Interviewer: The target is a type 1 fimbrial protein from Enterobacteriaceae.

Target sequence: MKKIAMIVAMLTVSASGFAASGDVIGTGNQNVTGSLNSSTCAVSFPSDVTLPNITTADYASASQYGLIGNASVSAGNISFNGCTGQNVKVVINSPNNKSSNGIMAFPTLNGSNQSVVGIVLKEGISNKYVRVDGQESSNLMFTVDQDSFAIPVQVEALRASGSSMNSATSGTLSAQFTYTATYQ

Starting minibinder: PSEEIRKELLKRFQQFEDIASIPLNDVEDKDKKKMLDKAMDEFKAKVKKGEATLEDFEDLWEIFKEVFSEEDLNILKDQKEKVIAVLKQA

Backbone model:
């Protein structure tokens, strides 16, 4: 009876039709970034975000330089802590191709360059776009007046071109931004 | 104007301002860029107070015609007409 019960238990586990114990469901990478500053002033940066899905119909309906569908999301804050009385500057650079005026980063589509969808960053103090080309933005220079000072960041996808997009176009859009905070 | 019209006007003008800000970054004349930014901020302040008029927006548009190319003005045409349409309801 003990041998038959063990066989049935083993057969039941094996016949479940589910993955075996120890099978890899998946793996993933996480990038972790940060800064090491003096004990008197520290900064943290917005988190990774995923924009709402957009369609080629959303693109077609957007005005040039207008928001595509509802492709807007909060990325959280650039946060300064313990920086009261400091003059700070944030500069943002994207490794993606960029518009000539430095306001848009062009995400890759399935790893390939494209220039009809542009990603912009909007800072929530004056509600204006910022440069993403490594040059200074006048709206990202502050005299910090409180120990917890936060600059909200909104990410938007805009129609960058007057050109149409093939309605069969599909894939993953990807852009990256590097934030650098400095004393000024 | 009613609160509903004021809110719609603010929404339409914000969309107009956002779109206009993109080609404004191509403007090499820093004095013209600053002038237009200030004029847009002043008009938006009037919208928030419920004091914006069609004449105020038409005056703003004359400044746009001094600063932008015809191509850039054409990009803005649809958003301009949406703002005007709401102002005519006020």
């Amino acid at each position: 009876m003990k041998k038959i019960a063990m066989i049935v238990a083993m057969l039941t586990v094996s016949a479940s039709g589910f993955a075996a114990s120890g099978d890899v469901i998946g793996t993933g990478n996480q990038n972790v970034t940060g800064s090491l500053n003096s004990s008197t002033c520290a900064v943290s940066f917005p988190s990774d975000v995923t924009l709402p899905n957009i369609t080629t119909a959303d693109y077609a309906s957007a005005s040039q330089y207008g928001l595509i569908g509802n492709a807007s999301v909060s990325a959280g804050n650039i946060s300064f802590n313990g920086c009261t009385g400091q003059n700070v500057k944030v500069v943002i650079n994207s490794p993606n191709n960029k518009s000539s005026n430095g306001i848009m980063a062009f995400p890759t589509l399935n790893g390939s360059n494209q220039s009809v969808v542009g990603i912009v960053l909007k800072e929530g103090i004056s509600n204006k776009y910022v440069r993403v080309d490594g040059q200074e933005s006048s709206n990202l220079m502050f005299t910090v007046d409180q120990d917890s000072f936060a600059i909200p960041v909104q990410v938007e996808a805009l129609r960058a071109s007057g050109s149409s997009m093939n309605s069969a176009t599909s894939g993953t859009l990807s852009a990256q931004f590097t934030y650098t905070a400095t004393y000024q | 104007p009613s609160e509903e019209i004021r809110k719609e006007l603010l929404k339409r003008f914000q969309q107009f301002e956002d779109i206009a800000s993109i080609p404004l970054n191509d403007v090499e004349d820093k004095d013209k860029k600053k002038m237009l930014d200030k004029a847009m901020d002043e008009f938006k302040a009037k919208v928030k107070k419920g004091e914006a008029t069609l004449e105020d927006f038409e005056d703003l548009w004359e400044i746009f015609k001094e600063v932008f190319s015809e191509e850039d003005l054409n990009i803005l045409k649809d958003q301009k007409e949406k703002v005007i349409a709401v102002l005519k309801q006020a």

Designer: Everything I say about structures and binding comes from computation rather than measurement.

Interviewer: I'm tempted to drop Q79K from the panel. Would that mean missing a better binder?

Designer: No, drop it; predicted binding declines sharply. The binder's Gln79, in helix 4, hydrogen-bonds to the target's loop residue Ser63. With lysine, no reliable complex emerges, perhaps because a longer, charged side chain suits that spot poorly.

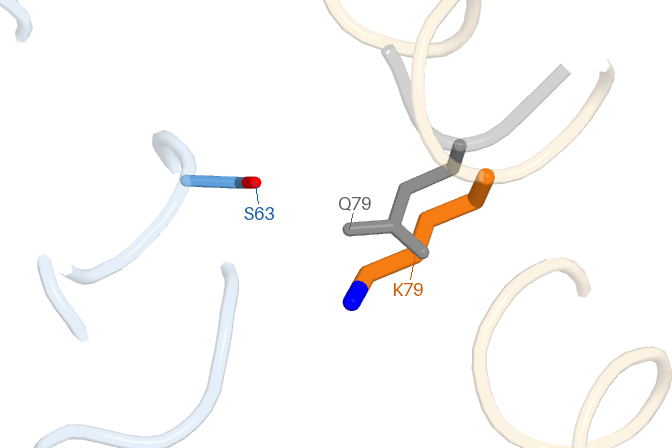
Q79K beside the target's Ser63, with the old side chain gray, the new one orange and target residues blue. Throughout, dashed lines are the polar contacts of just the one model drawn; the text goes by what most predictions agree on, which may be fewer bonds.

Interviewer: Does the I19M variant hold on to the target more tightly?

Designer: Seemingly not; its predicted grip loosens greatly. Ile19, in the binder's helix 1, rests against the target's Tyr65 and Gly66. Methionine leaves the docking uncertain, suggesting that this loop prefers a compact, branched shape.

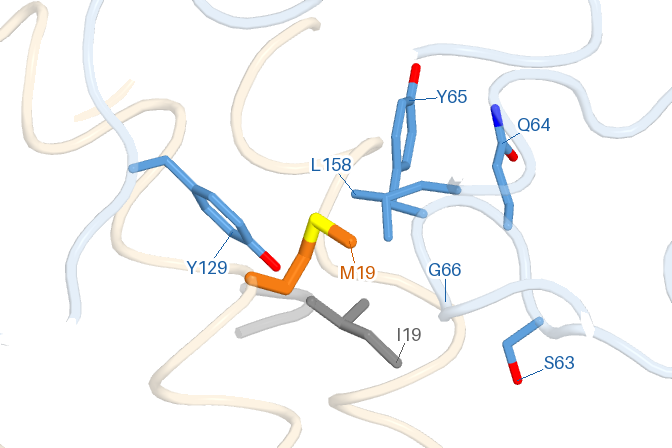
I19M near the target's Tyr65 and Gly66.

Interviewer: Sort P23M into one of three bins: stronger binder, weaker binder, or no change.

Designer: Stronger binder, by prediction, so it becomes the baseline. Proline and methionine at this helix 1 position both lie against the target's Tyr65. Methionine may cover the aromatic ring better, or removing proline may steady the helix.

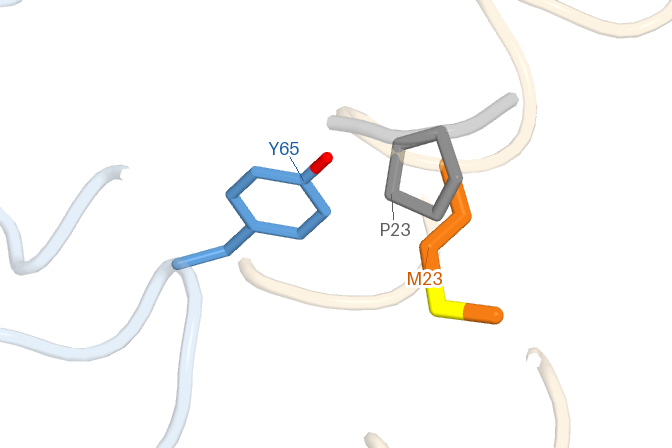
P23M beside the target's Tyr65.

Interviewer: Would I miss a better binder by leaving out I19V?

Designer: No, computed binding declines. Valine keeps isoleucine's branching and its contact with the target's Tyr65, but loses Gly66, probably because it is a carbon shorter. The binder's Asp78 gains a hydrogen bond to the target's Ser63, apparently without making up the loss.

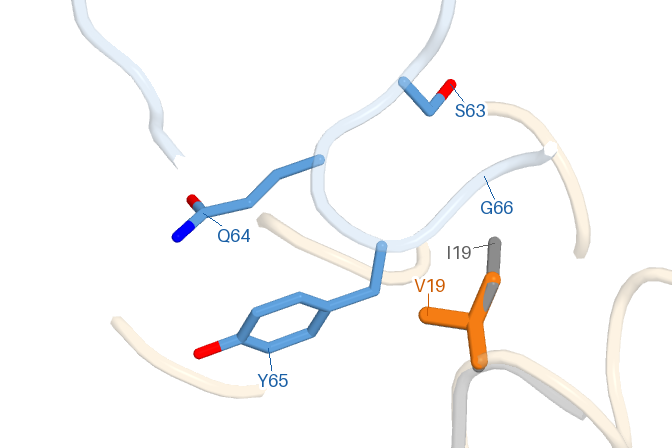
I19V with the target's loop from Ser63 to Gly66.

Interviewer: Does D78S give a tighter hold?

Designer: Seemingly not; the modelled grip stays similar, and the baseline stands. There, the binder's Asp78, in helix 4, only grazes the target's Ser63, as does serine. The charge appears to contribute little.

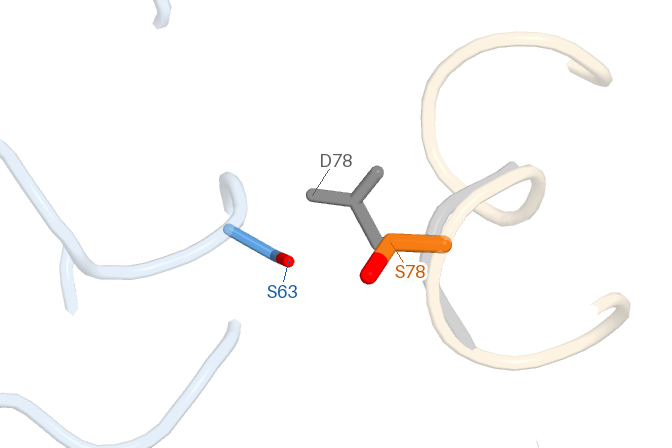
D78S near the target's Ser63.

Interviewer: Which bin for D18V: stronger, weaker or unchanged?

Designer: Much weaker, in the prediction. The binder's Asp18, in helix 1, forms a salt bridge with the target's Lys122 and leans on Tyr129, both in strands. Valine cannot pair with lysine, which may be why no convincing binding arrangement appears.

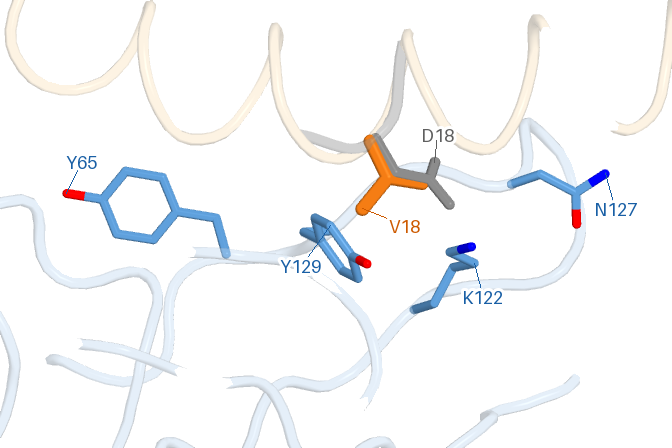
D18V laid onto the earlier design's pose, near the target's Lys122 and Tyr129.

Interviewer: Suppose I drop E17Q. Do I lose a better binder?

Designer: Yes, keep it; it is predicted to bind better and joins P23M in the baseline. The binder's Glu17, in helix 1, has no lasting target contact, while neutral glutamine just brushes the target's Lys128. So faint a touch doesn't explain the gain.

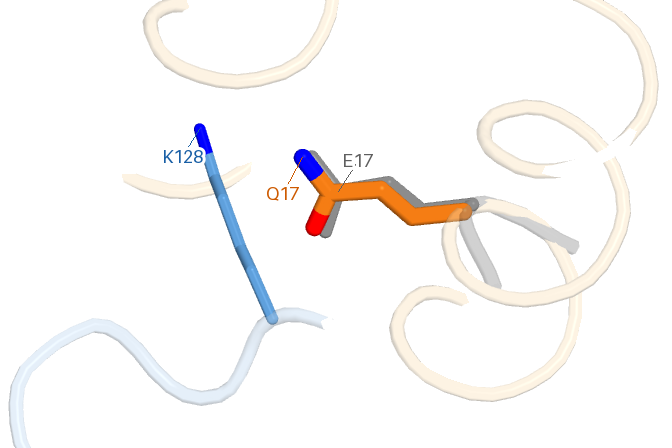
E17Q near the target's Lys128.

Interviewer: Does the D26E design grip more firmly?

Designer: Seemingly not; its computed grip loosens. Asp26, in the binder's helix 1, both hydrogen-bonds to and nestles against the target's loop residue Asn101. Glutamate keeps the bond but loses the close fit, so the shorter acid probably sits better.

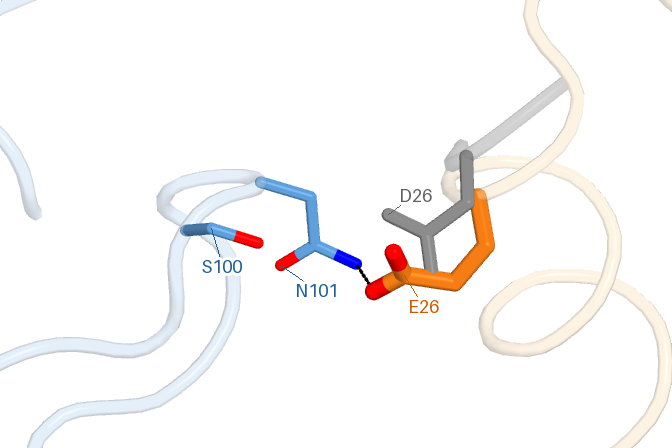
D26E beside the target's Ser100 and Asn101.

Interviewer: Where does D18E go: stronger, weaker or no change?

Designer: Weaker by a wide predicted margin, with no dependable placement on the target. Glutamate preserves the charge that the binder's Asp18 offers the target's Lys122, so charge alone seems insufficient. Extra length might disturb the fit against the target's Tyr129, or worsen repulsion from its nearby Glu156.

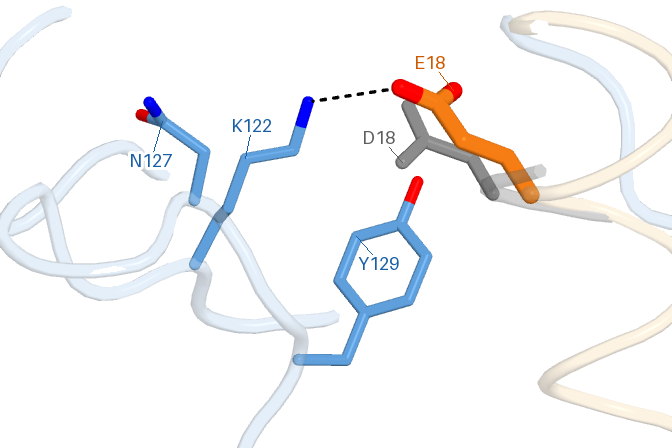
D18E near the target's Lys122, Asn127 and Tyr129.

Interviewer: If K44E comes off the panel, am I missing a better binder?

Designer: No, drop it; binding is expected to decline. The binder's Lys44, in helix 2, skims the target's Ser126, and glutamate makes no persistent contact. That small loss hardly accounts for the result, though reversing the charge could matter.

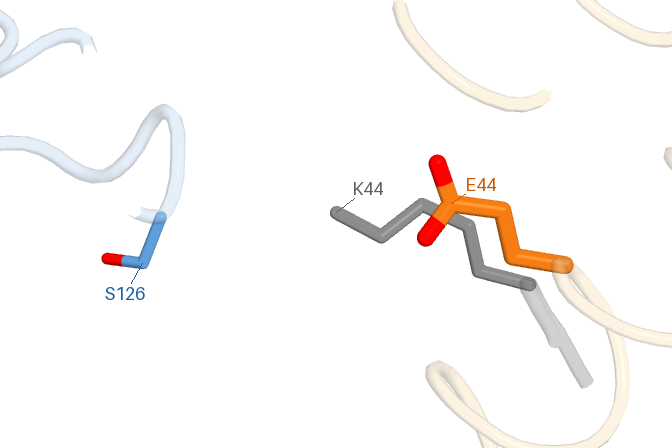
K44E near the target's Ser126.

Interviewer: Does I22M hold the target more tightly?

Designer: Seemingly not; the modelled grip is far looser. The binder's Ile22, in helix 1, sits against the target's Tyr65, Met104 and Tyr129, with a backbone hydrogen bond to Asn101. Methionine keeps the tyrosines and picks up the target's Ile103, but loses Met104 and that bond. I infer that this hydrophobic patch is selective about shape.

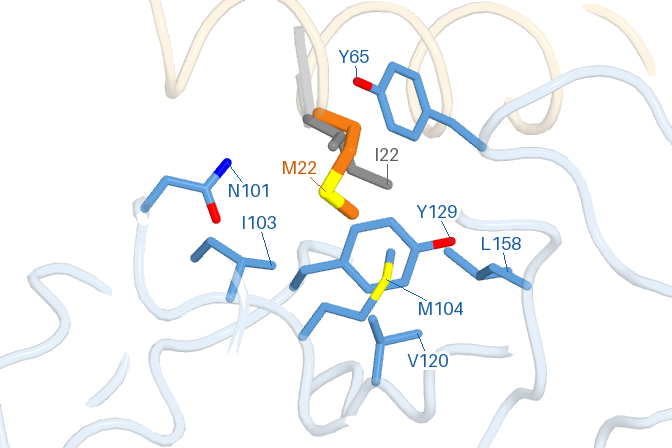
I22M among the target's Tyr65, Asn101, Ile103, Met104 and Tyr129.

Interviewer: Sort D18N for me: stronger, weaker or no change.

Designer: A far weaker binder, as computed. Asparagine is about aspartate's size and still meets the target's Tyr129. Being neutral, it removes the like-charge pairing with the target's Glu156, but also the salt bridge to Lys122. Alongside the valine and glutamate designs, this suggests the position needs both negative charge and short reach.

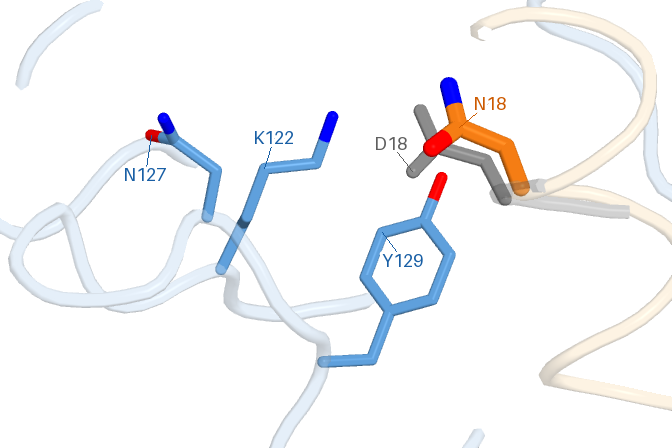
D18N near the target's Lys122, Asn127 and Tyr129.

Interviewer: I'm inclined to set N25E aside. Would I be passing up a better binder?

Designer: Yes, keep it; predicted binding improves, and the mutation enters the baseline. At this helix 1 position, asparagine and glutamate both rest on the target's Asn101 and Ile103, so the contacts don't reveal why. Attraction to the target's nearby Arg131 is conceivable, but no salt bridge shows up.

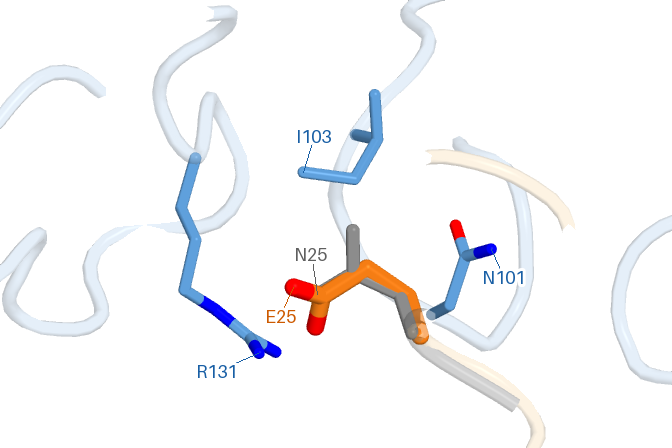
N25E with the target's Asn101, Ile103 and Arg131.

Interviewer: Is the hold any tighter with F64M?

Designer: Seemingly not; the predicted grip stays similar, so the baseline keeps Phe64. Neither hydrophobic side chain at this position in the binder's helix 3 engages the target steadily, which fits the lack of effect.

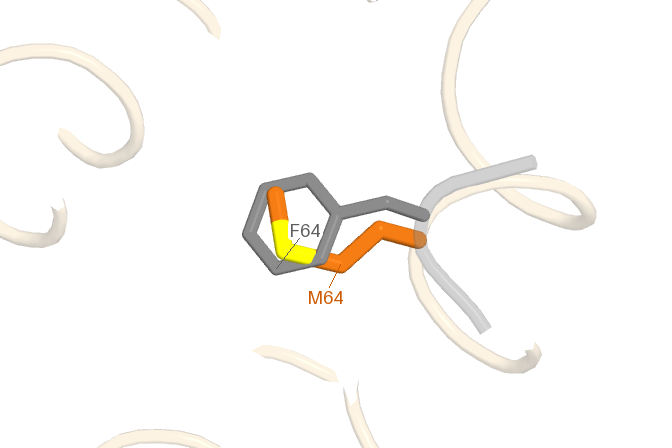
F64M, with no target residue close enough to draw.

Interviewer: Which bin takes I19L: stronger, weaker or unchanged?

Designer: Much weaker, in the model. Leucine matches isoleucine in size but branches farther from the backbone, and the packing on the target's Tyr65 and Gly66 gives way to an uncertain complex. Together with methionine and valine, it suggests that both length and branch position matter.

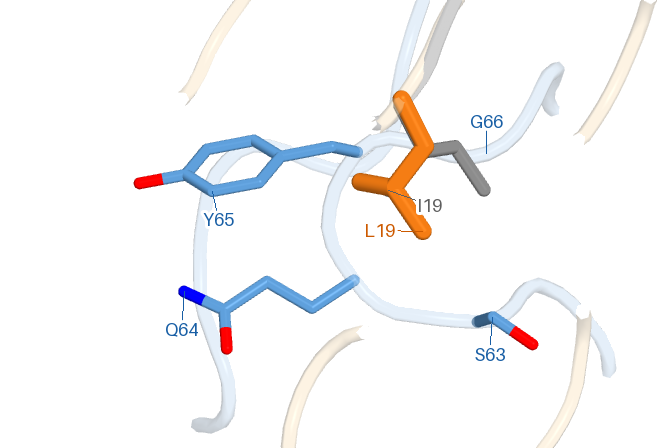
I19L beside the target's Tyr65 and Gly66.

Interviewer: Would dropping D78E cost me a better binder?

Designer: No, it is predicted to bind about the same and isn't carried forward. The longer glutamate hydrogen-bonds to the target's Ser63, which the binder's Asp78 hardly reaches. Such a bond may gain little over bonding to water.

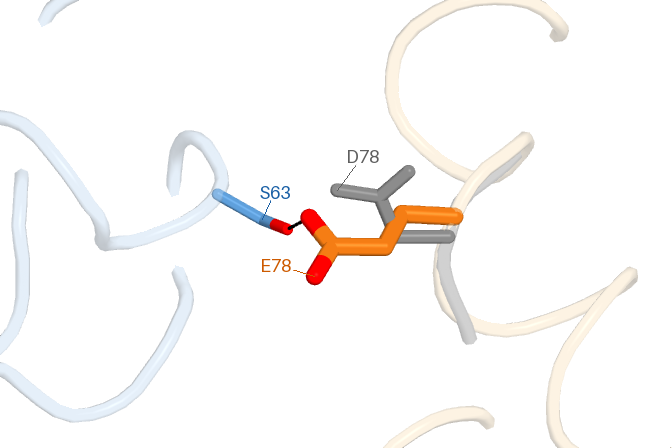
D78E beside the target's Ser63.

Interviewer: Which design comes out best overall?

Designer: The one combining P23M, E17Q and N25E. Its interface is confidently modelled, and it is predicted to bind far better than the start.

Final sequence: PSEEIRKELLKRFQQFQDIASIMLEDVEDKDKKKMLDKAMDEFKAKVKKGEATLEDFEDLWEIFKEVFSEEDLNILKDQKEKVIAVLKQA

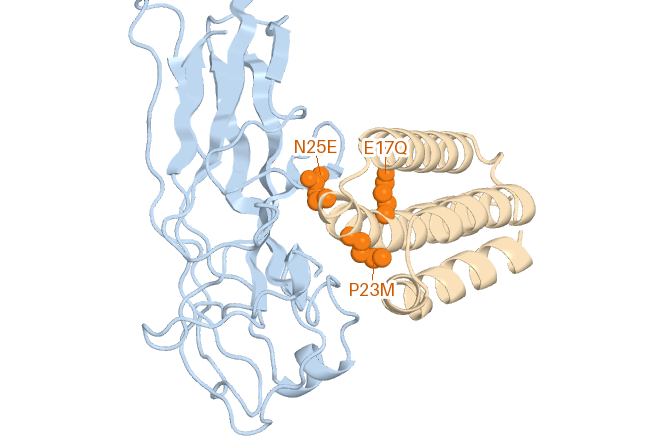
The whole final complex, with the target pale blue, the binder pale orange and the side chains that differ from the start as orange spheres.

Interviewer: What does this target want from a binder?

Designer: The predictions favor an interface carried mainly by the binder's helix 1. They favor a short acid at 18 for the target's Lys122, isoleucine at 19 against Tyr65 and Gly66, and isoleucine at 22 among Tyr65, Met104 and Tyr129. Methionine at 23 suits the target's Tyr65, while glutamate at 25 and aspartate at 26 suit the loop around Asn101. Glutamine is preferred to glutamate at 17, for unclear reasons.

The final model also pairs the binder's Gln14 with the target's Asn127, Asp41 with the target's Lys128, and Ile75 with the target's Gln64 and Tyr65, though no mutation tests these directly. Binder positions 64 and 78 tolerate the changes tried.

The predictions argue against lysine at 79, glutamate at 44, lengthening or neutralizing Asp18, lengthening Asp26, and reshaping Ile19 or Ile22, even with similar hydrophobic side chains.